Student: The target is an HTH marR-type domain-containing protein from Mycobacteriaceae: MRTVRQHSLATLLLYCQRDLLAEFVPFLEERGLTLDQWRILAALQGTEGIPMAELASTAVLPPPSLTRNMDRLVERGSVVRAVDRADRRKVVAVLTPAGKRDVAELRRHEREAERAMADRMGRHRFDSLVAELTELVDPL

The starting nanobody, numbered sequentially along its chain, is: QVQLQESGGGLVQAGGSLRLSCVASGRIDDNYRMVWFRQAPGKERKFVAAIKGSRTKYAESVKGRFTISRDNAKNTVHLQMNSLKPEDTAVYYCHSKYSGSIIEYWGKGTQVTVSS

Predicted structure:
Amino acid sequence: MRTVRQHSLATLLLYCQRDLLAEFVPFLEERGLTLDQWRILAALQGTEGIPMAELASTAVLPPPSLTRNMDRLVERGSVVRAVDRADRRKVVAVLTPAGKRDVAELRRHEREAERAMADRMGRHRFDSLVAELTELVDPL
Amino acid sequence: QVQLQESGGGLVQAGGSLRLSCVASGRIDDNYRMVWFRQAPGKERKFVAAIKGSRTKYAESVKGRFTISRDNAKNTVHLQMNSLKPEDTAVYYCHSKYSGSIIEYWGKGTQVTVSS
């Protein structure tokens, strides 16, 4: 019996990420950002801040890596650690105005890489894939 | 970091109503998905209702009878249970998870018993 090569979902997602990053990483490097630092910035976009207790999991980083990369992002002025206005026992990570500008520009380049992928499979199919993945990882 | 405490359970006759509350020890904002689960004796724990921001979802068996709501100022989520049936008898658990996080928070549960 002949079998068609099958990849696990994890391997397929890794291949998709590799392809998307090939076009995007040079823009990160131009700004002096690592991919790990970008994961933190991307997690913070569109939020009013993320509790430090949740940030490593949300950025998909080991806690020691989160700490190192947060220190670098604070040092460059992209992120601050602030006390939560509603719960002063909580420390949140928040994008600065400069960080918001960098994220907005980098997101534009990231979306262009996504467009190239969408062109290969068809826009409707690409949008459907993203919607299903969203439901998979962040259901209601 | 977040501790959840349920209250409002008890014994009620079929057709009656109960209001469950889940109080969080830390701030819960719209990025926390808040869920009620229930578990009948000898059965698997089952989804009842969820709220995240203004969006809600219900198990088919409770649609139209149960309403989930949240009060972020009081760090509280409620489950209003109307038209209760004996099959609603279970321990009800409050659950919380921050968007994109894998960290889950569980309450200890509150017993709801619906007599015929």

Tutor: All structures and binding effects here are computational predictions, with no experimental measurements behind them.

Student: Is K97R+I102T harmful or helpful?

Tutor: Helpful, the prediction says, so this mutant becomes the current lead. Both mutations sit in CDR3. T102 keeps isoleucine's backbone hydrogen bond to target S57 and adds another through its hydroxyl. R97 grazes target V137 and P139, whereas lysine had no lasting contact. The added polar bond plausibly helps offset a lost salt bridge between binder R27 and target D84, though neither mutation can be credited alone.

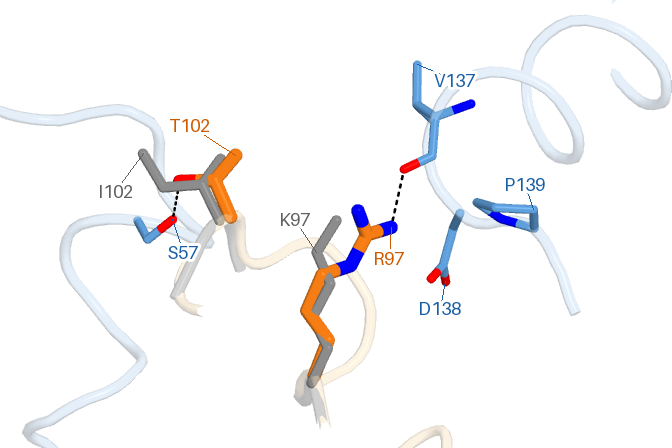
I102T and K97R beside target S57, V137, D138 and P139, with old side chains gray, new ones orange and target residues blue. The close-ups each come from a single predicted structure, whose polar contacts are dashed; the text goes by what most predictions agree on, which may be fewer bonds.

Student: What is the impact of G26R+Y32M on binding strength?

Tutor: Predicted binding strength falls sharply, and the lead stands. No reliable pose emerges, so only the old CDR1 contacts offer clues. Y32 hydrogen-bonds to target E54, which methionine cannot imitate. G26 lies lightly against target D87 and K90, where arginine might crowd the loop or be repelled by the lysine.

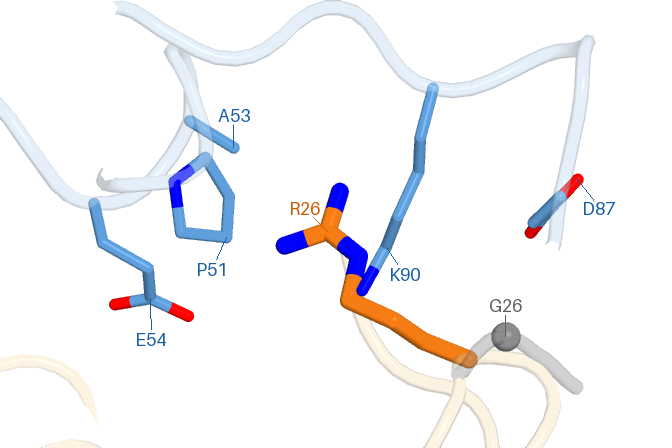
G26R laid onto the earlier pose, near target P51, A53, E54, D87 and K90.

Student: In which direction does R55L+G100F push binding?

Tutor: Upward, as modelled, and both mutations join the lead. In CDR3, G100 only skimmed the target. F100 rests against target T134, V137 and D138, where a helix gives way to the chain's tail, and makes a backbone hydrogen bond to D138. Binder Y98 also gains contact with target T58. In CDR2, L55 meets target L140 as arginine did, now pairing two hydrophobic side chains. Burying more nonpolar surface is a likely explanation.

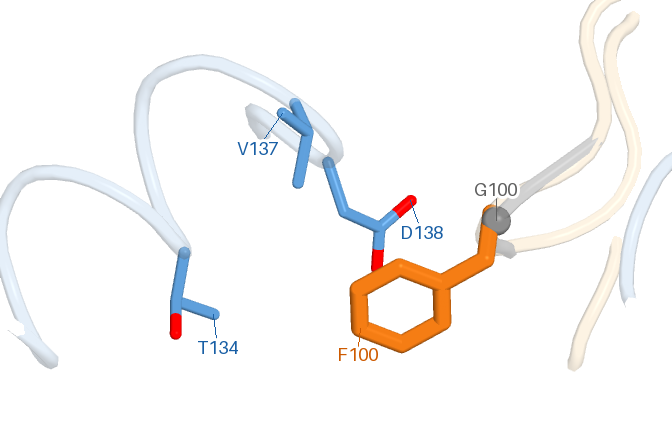
G100F with target T134, V137 and D138.

Student: Would R33H+S101R bind any differently from the current lead?

Tutor: Yes, far more weakly by prediction, so it is dropped. In CDR1, R33 bonded to the backbone of target P139 and lay against L140; histidine bonds to D138 instead. In CDR3, S101 hydrogen-bonded to target E54 and S57, while arginine merely leans on I50 and E54. The pose shifts, and binder R97 trades its bond to target V137 for a salt bridge with D138. A small hydroxyl seems to fit at 101 where a long side chain does not.

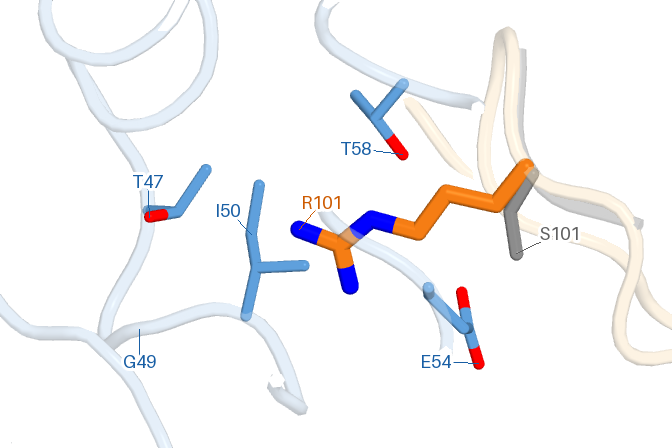
S101R near target I50, E54 and T58, with the old binder laid onto the new pose.

Student: Does F100G+I103S leave binding increased, decreased or unchanged?

Tutor: Greatly decreased, in the prediction, and the lead is kept. Returning to glycine gives up the ring's contacts with target T134, V137 and D138, along with the backbone bond. Further along CDR3, I103 sat against target S57, whereas serine only brushes A53 and E54. This fits an important role for F100, although both positions lose bulk at once.

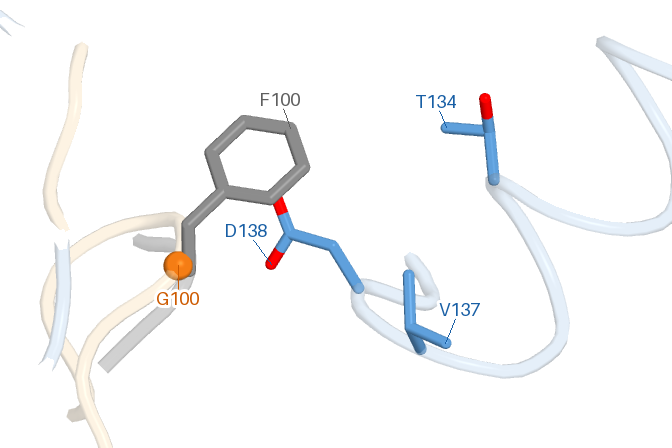
F100G with target T134, V137 and D138.

Student: Would L55M+Y105L compromise the hold on the target?

Tutor: Yes, the computed hold loosens, and we keep the lead. Methionine meets target L140 much as leucine does. In CDR3, however, Y105 hydrogen-bonded to target E54, and leucine makes no lasting contact. The missing hydroxyl is the likelier cause, and a new bond from binder Y32 to target K90 does not make up the difference.

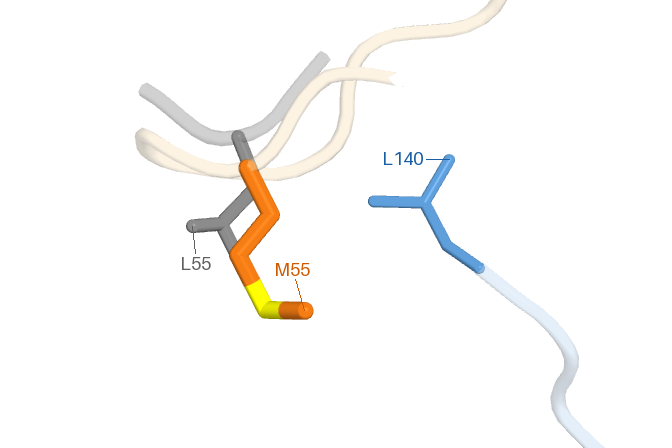
L55M with target L140.

Student: Does Y32K+F100I help or harm?

Tutor: It apparently does great harm: the prediction gives no dependable pose, so the lead stays. Lysine might seem a good partner for target E54, but it differs from tyrosine in shape and flexibility. Isoleucine is hydrophobic, yet may not cover target T134 and V137 as a flat ring does. Either loss could be responsible.

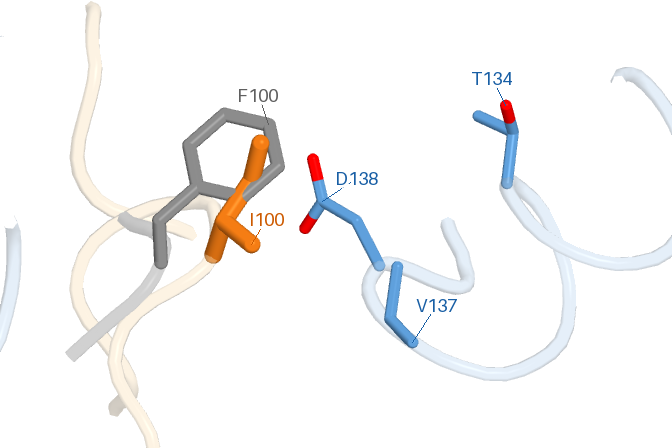
F100I with target T134, V137 and D138.

Student: How does R27D+R97H affect binding strength?

Tutor: It is predicted to decrease, so neither mutation is kept. In CDR1, D27 retains the backbone bond to target K90, but loses arginine's contact with A86 and puts a negative charge near D84. In the lead, R97 hydrogen-bonds to the backbone of target V137, while the shorter histidine finds no stable partner. Repulsion and lost reach may both contribute.

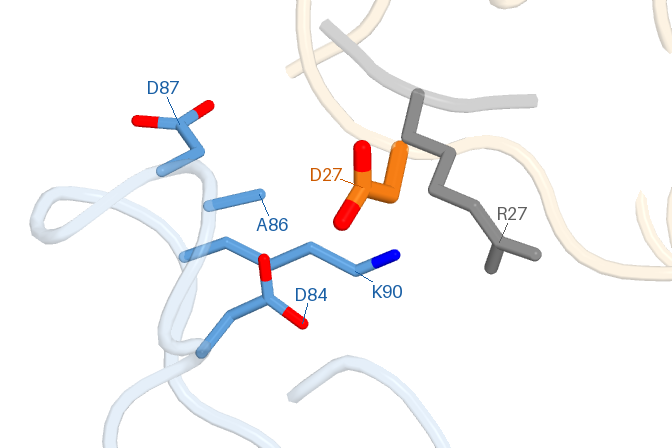
R27D with target D84, A86, D87 and K90.

Student: Which way does D29Q+I103M move binding?

Tutor: Downward, by prediction, leaving the lead in place. In CDR1, D29 had no regular partner, and glutamine just grazes target G49. M103 gives up isoleucine's contact with target S57 for glancing ones with A53 and E54. Binder Y98 also loses target T58, and binder F100 loses T134, suggesting that branched isoleucine helps seat the whole CDR3 loop.

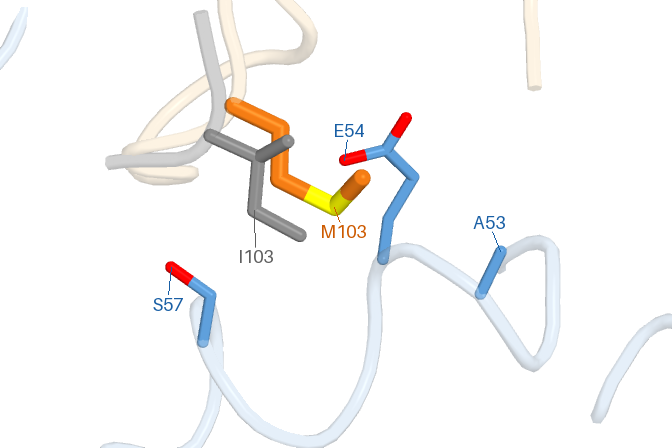
I103M with target A53, E54 and S57.

Student: Would T56H+F100R bind differently from the current lead?

Tutor: Yes, it is expected to bind more weakly, and is set aside. Position 56, in CDR2, scarcely reaches target L140 with either residue. R100 still touches target D138 and finds a hydrogen bond to the backbone of A43, but loses T134, V137 and the backbone bond to D138. That new polar contact seems a poor trade for the ring's fit.

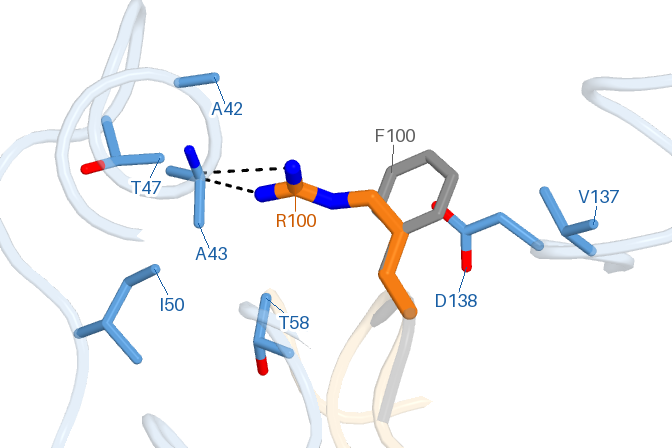
F100R with target residues including A43, V137 and D138.

Student: How would you classify the effect of Y32R+I103Y on binding?

Tutor: As a large predicted decrease, so the lead holds. R32 turns tyrosine's hydrogen bond with target E54 into a salt bridge, and Y103 spreads across target A53, E54 and S57. Those contacts look favorable and do not explain the result. The cost may lie elsewhere: binder R27 loses its bond to target K90 and, while pairing with E48, comes near the like-charged R85.

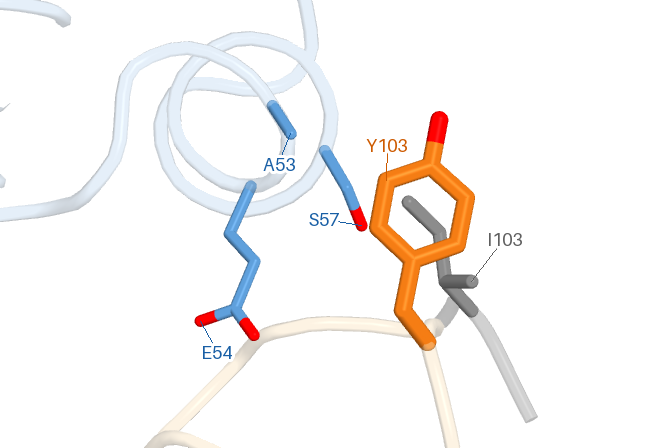
I103Y with target A53, E54 and S57.

Student: Is T102E+Y105I likely to compromise the hold?

Tutor: Yes, the modelled hold weakens, and the lead is unchanged. E102 keeps the backbone bond to target S57 but loses the extra one threonine supplied. I105, like leucine before it, cannot bond to target E54. Binder R97 also releases target V137. Both mutations remove a hydroxyl, which probably thins the hydrogen bonding along this target helix.

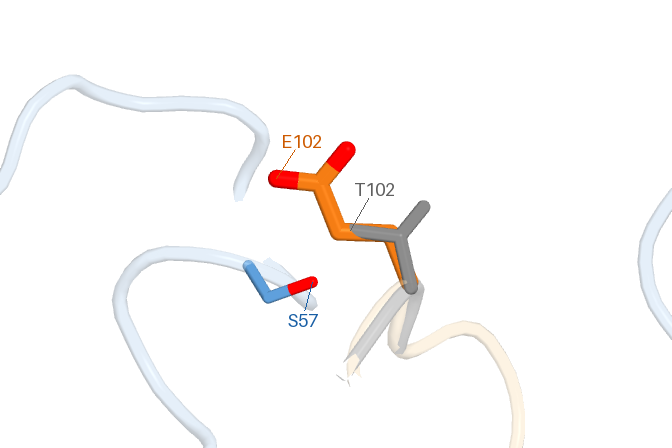
T102E with target S57.

Student: Is R27V+K52I helpful or harmful?

Tutor: Very harmful, going by the prediction, and it goes no further. The mutant has no trustworthy pose. In the lead, K52 of CDR2 forms a salt bridge with target D138, which isoleucine cannot make. Valine also shortens the side chain that rested against target A86, so the blame is uncertain.

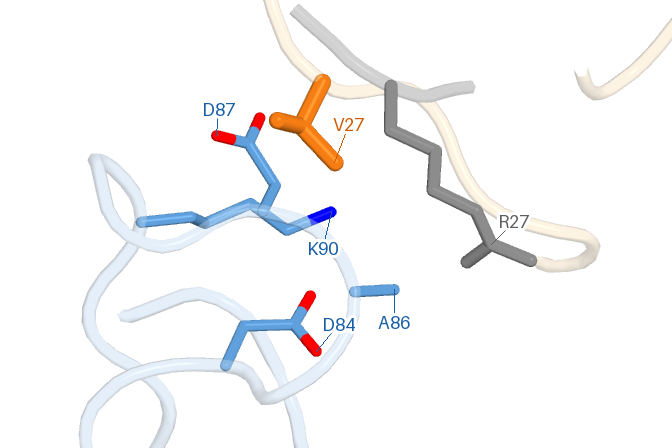
R27V laid onto the earlier pose, near target D84, A86, D87 and K90.

Student: What does K52H+R97Y do to binding strength?

Tutor: Predicted strength drops steeply, with no convincing pose, so the lead remains. Histidine is shorter than lysine and mostly neutral, making it a poor substitute opposite target D138. Tyrosine replaces the arginine that bonded to the backbone of target V137. Two neighboring anchors are probably lost together.

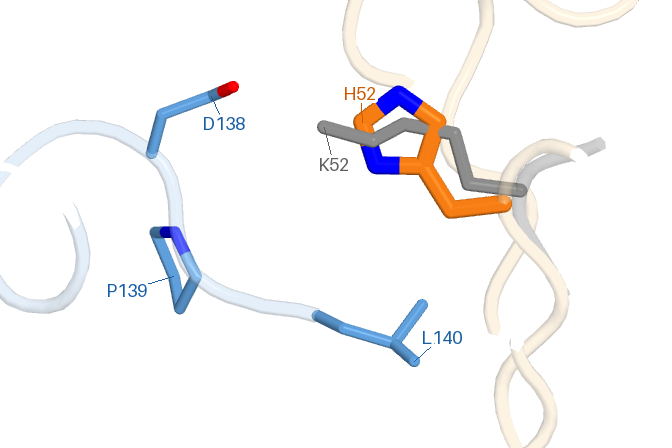
K52H laid onto the earlier pose, near target D138, P139 and L140.

Student: In which direction does K52Y+S99N push binding?

Tutor: Far downward, as computed, and it is discarded. Its placement is too uncertain to read contacts from. In the lead, both K52 and CDR3's S99 engage target D138. Tyrosine and asparagine can donate hydrogen bonds, but neither is charged and both change the geometry, which this aspartate may tolerate poorly.

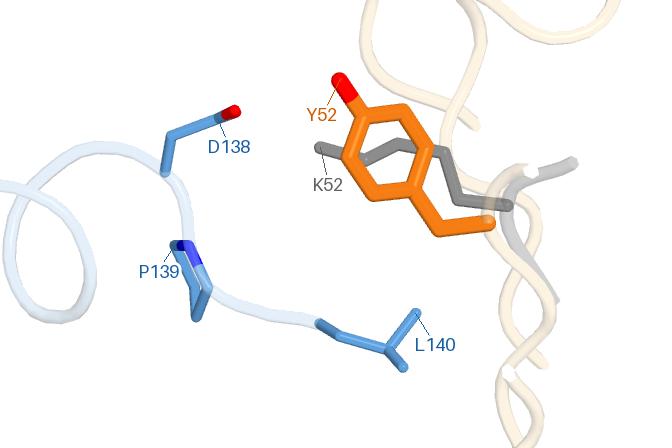
K52Y laid onto the earlier pose, near target D138, P139 and L140.

Student: Would K52H+F100K change how tightly the nanobody binds?

Tutor: Yes, it is predicted to bind much more weakly, again without a credible pose, so we stay with the lead. A lysine at 100 apparently cannot replace the one removed from 52, and it sacrifices the ring against target T134 and V137. Every K52 replacement so far loses the pose, which implicates its salt bridge, though each comes with a second mutation.

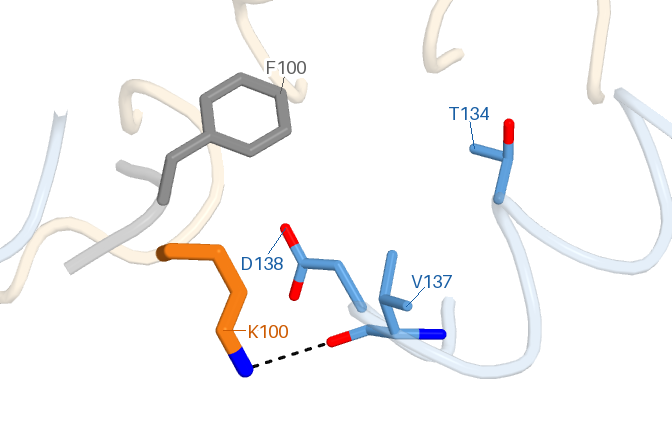
F100K with target T134, V137 and D138.

Student: Is binding increased, decreased or unchanged with Y98R+T102P?

Tutor: Sharply decreased, according to the prediction, so the lead carries on. Y98, in CDR3, covered target I50, P51, E54 and T58; arginine retains only I50. Proline touches target S57 but, lacking both a backbone NH and a hydroxyl, makes neither of threonine's bonds. Binder F100 also loses target T134 and its bond to D138, hinting at a distorted loop.

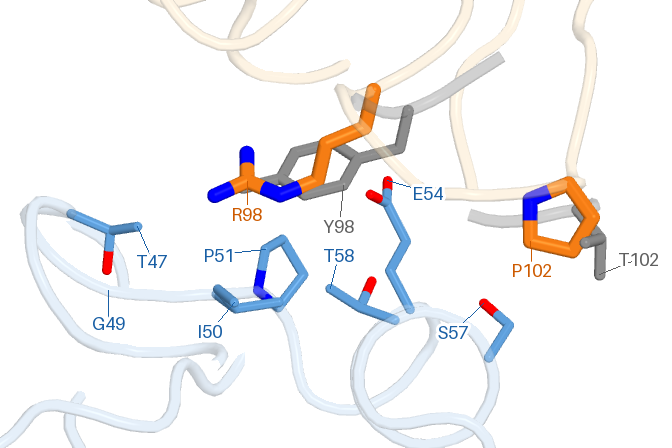
Y98R and T102P with target I50, P51, E54, S57 and T58.

Student: Would F100W+T102Y compromise the hold?

Tutor: Yes, the predicted hold weakens, and the lead is retained. Tryptophan reproduces phenylalanine's contacts with target T134, V137 and D138. Y102 keeps the backbone bond to target S57 but swaps the additional hydrogen bond for simple contact, and binder Y98 loses target T58. The missing bond or the added bulk could account for this.

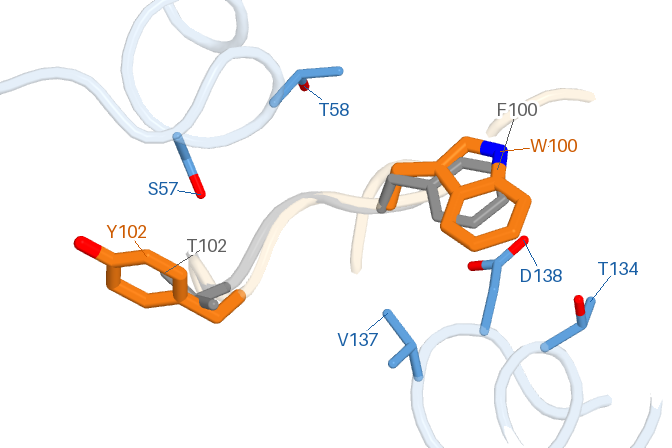
F100W and T102Y with target S57, T58, T134, V137 and D138.

Student: Which design comes out best overall?

Tutor: The one carrying R55L+K97R+G100F+I102T, predicted to bind far better than the start and with a confidently modelled interface: QVQLQESGGGLVQAGGSLRLSCVASGRIDDNYRMVWFRQAPGKERKFVAAIKGSLTKYAESVKGRFTISRDNAKNTVHLQMNSLKPEDTAVYYCHSRYSFSTIEYWGKGTQVTVSS

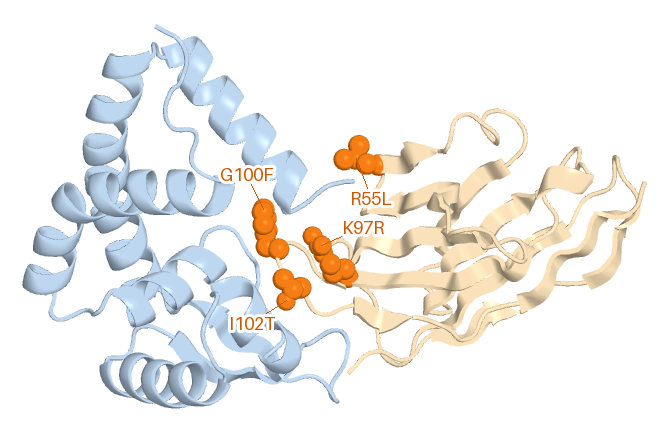
The final complex, with the target pale blue, the binder pale orange and side chains that differ from the start as orange spheres.

Student: What does this target want from a binder?

Tutor: The predictions favor gripping two main patches, though paired mutations leave individual contributions uncertain. Near the target's tail, they favor a positive K52 and a small polar S99 at D138, an aromatic F100 against T134 and V137, long arginines at 33 and 97 reaching the backbone, and a hydrophobic L55 beside L140.

Around target I50 to T58, they favor Y98 for broad contact, tyrosines at 32 and 105 bonding to E54, small hydroxyl-bearing residues at 101 and 102, and branched I103 against S57. Binder R27 adds a hold on target A86 and K90.

They disfavor removing the charge at 52, placing an acid near target D84, exchanging the interface's aromatic rings for charged or aliphatic side chains, and putting bulky residues or proline where small hydroxyls meet the helix.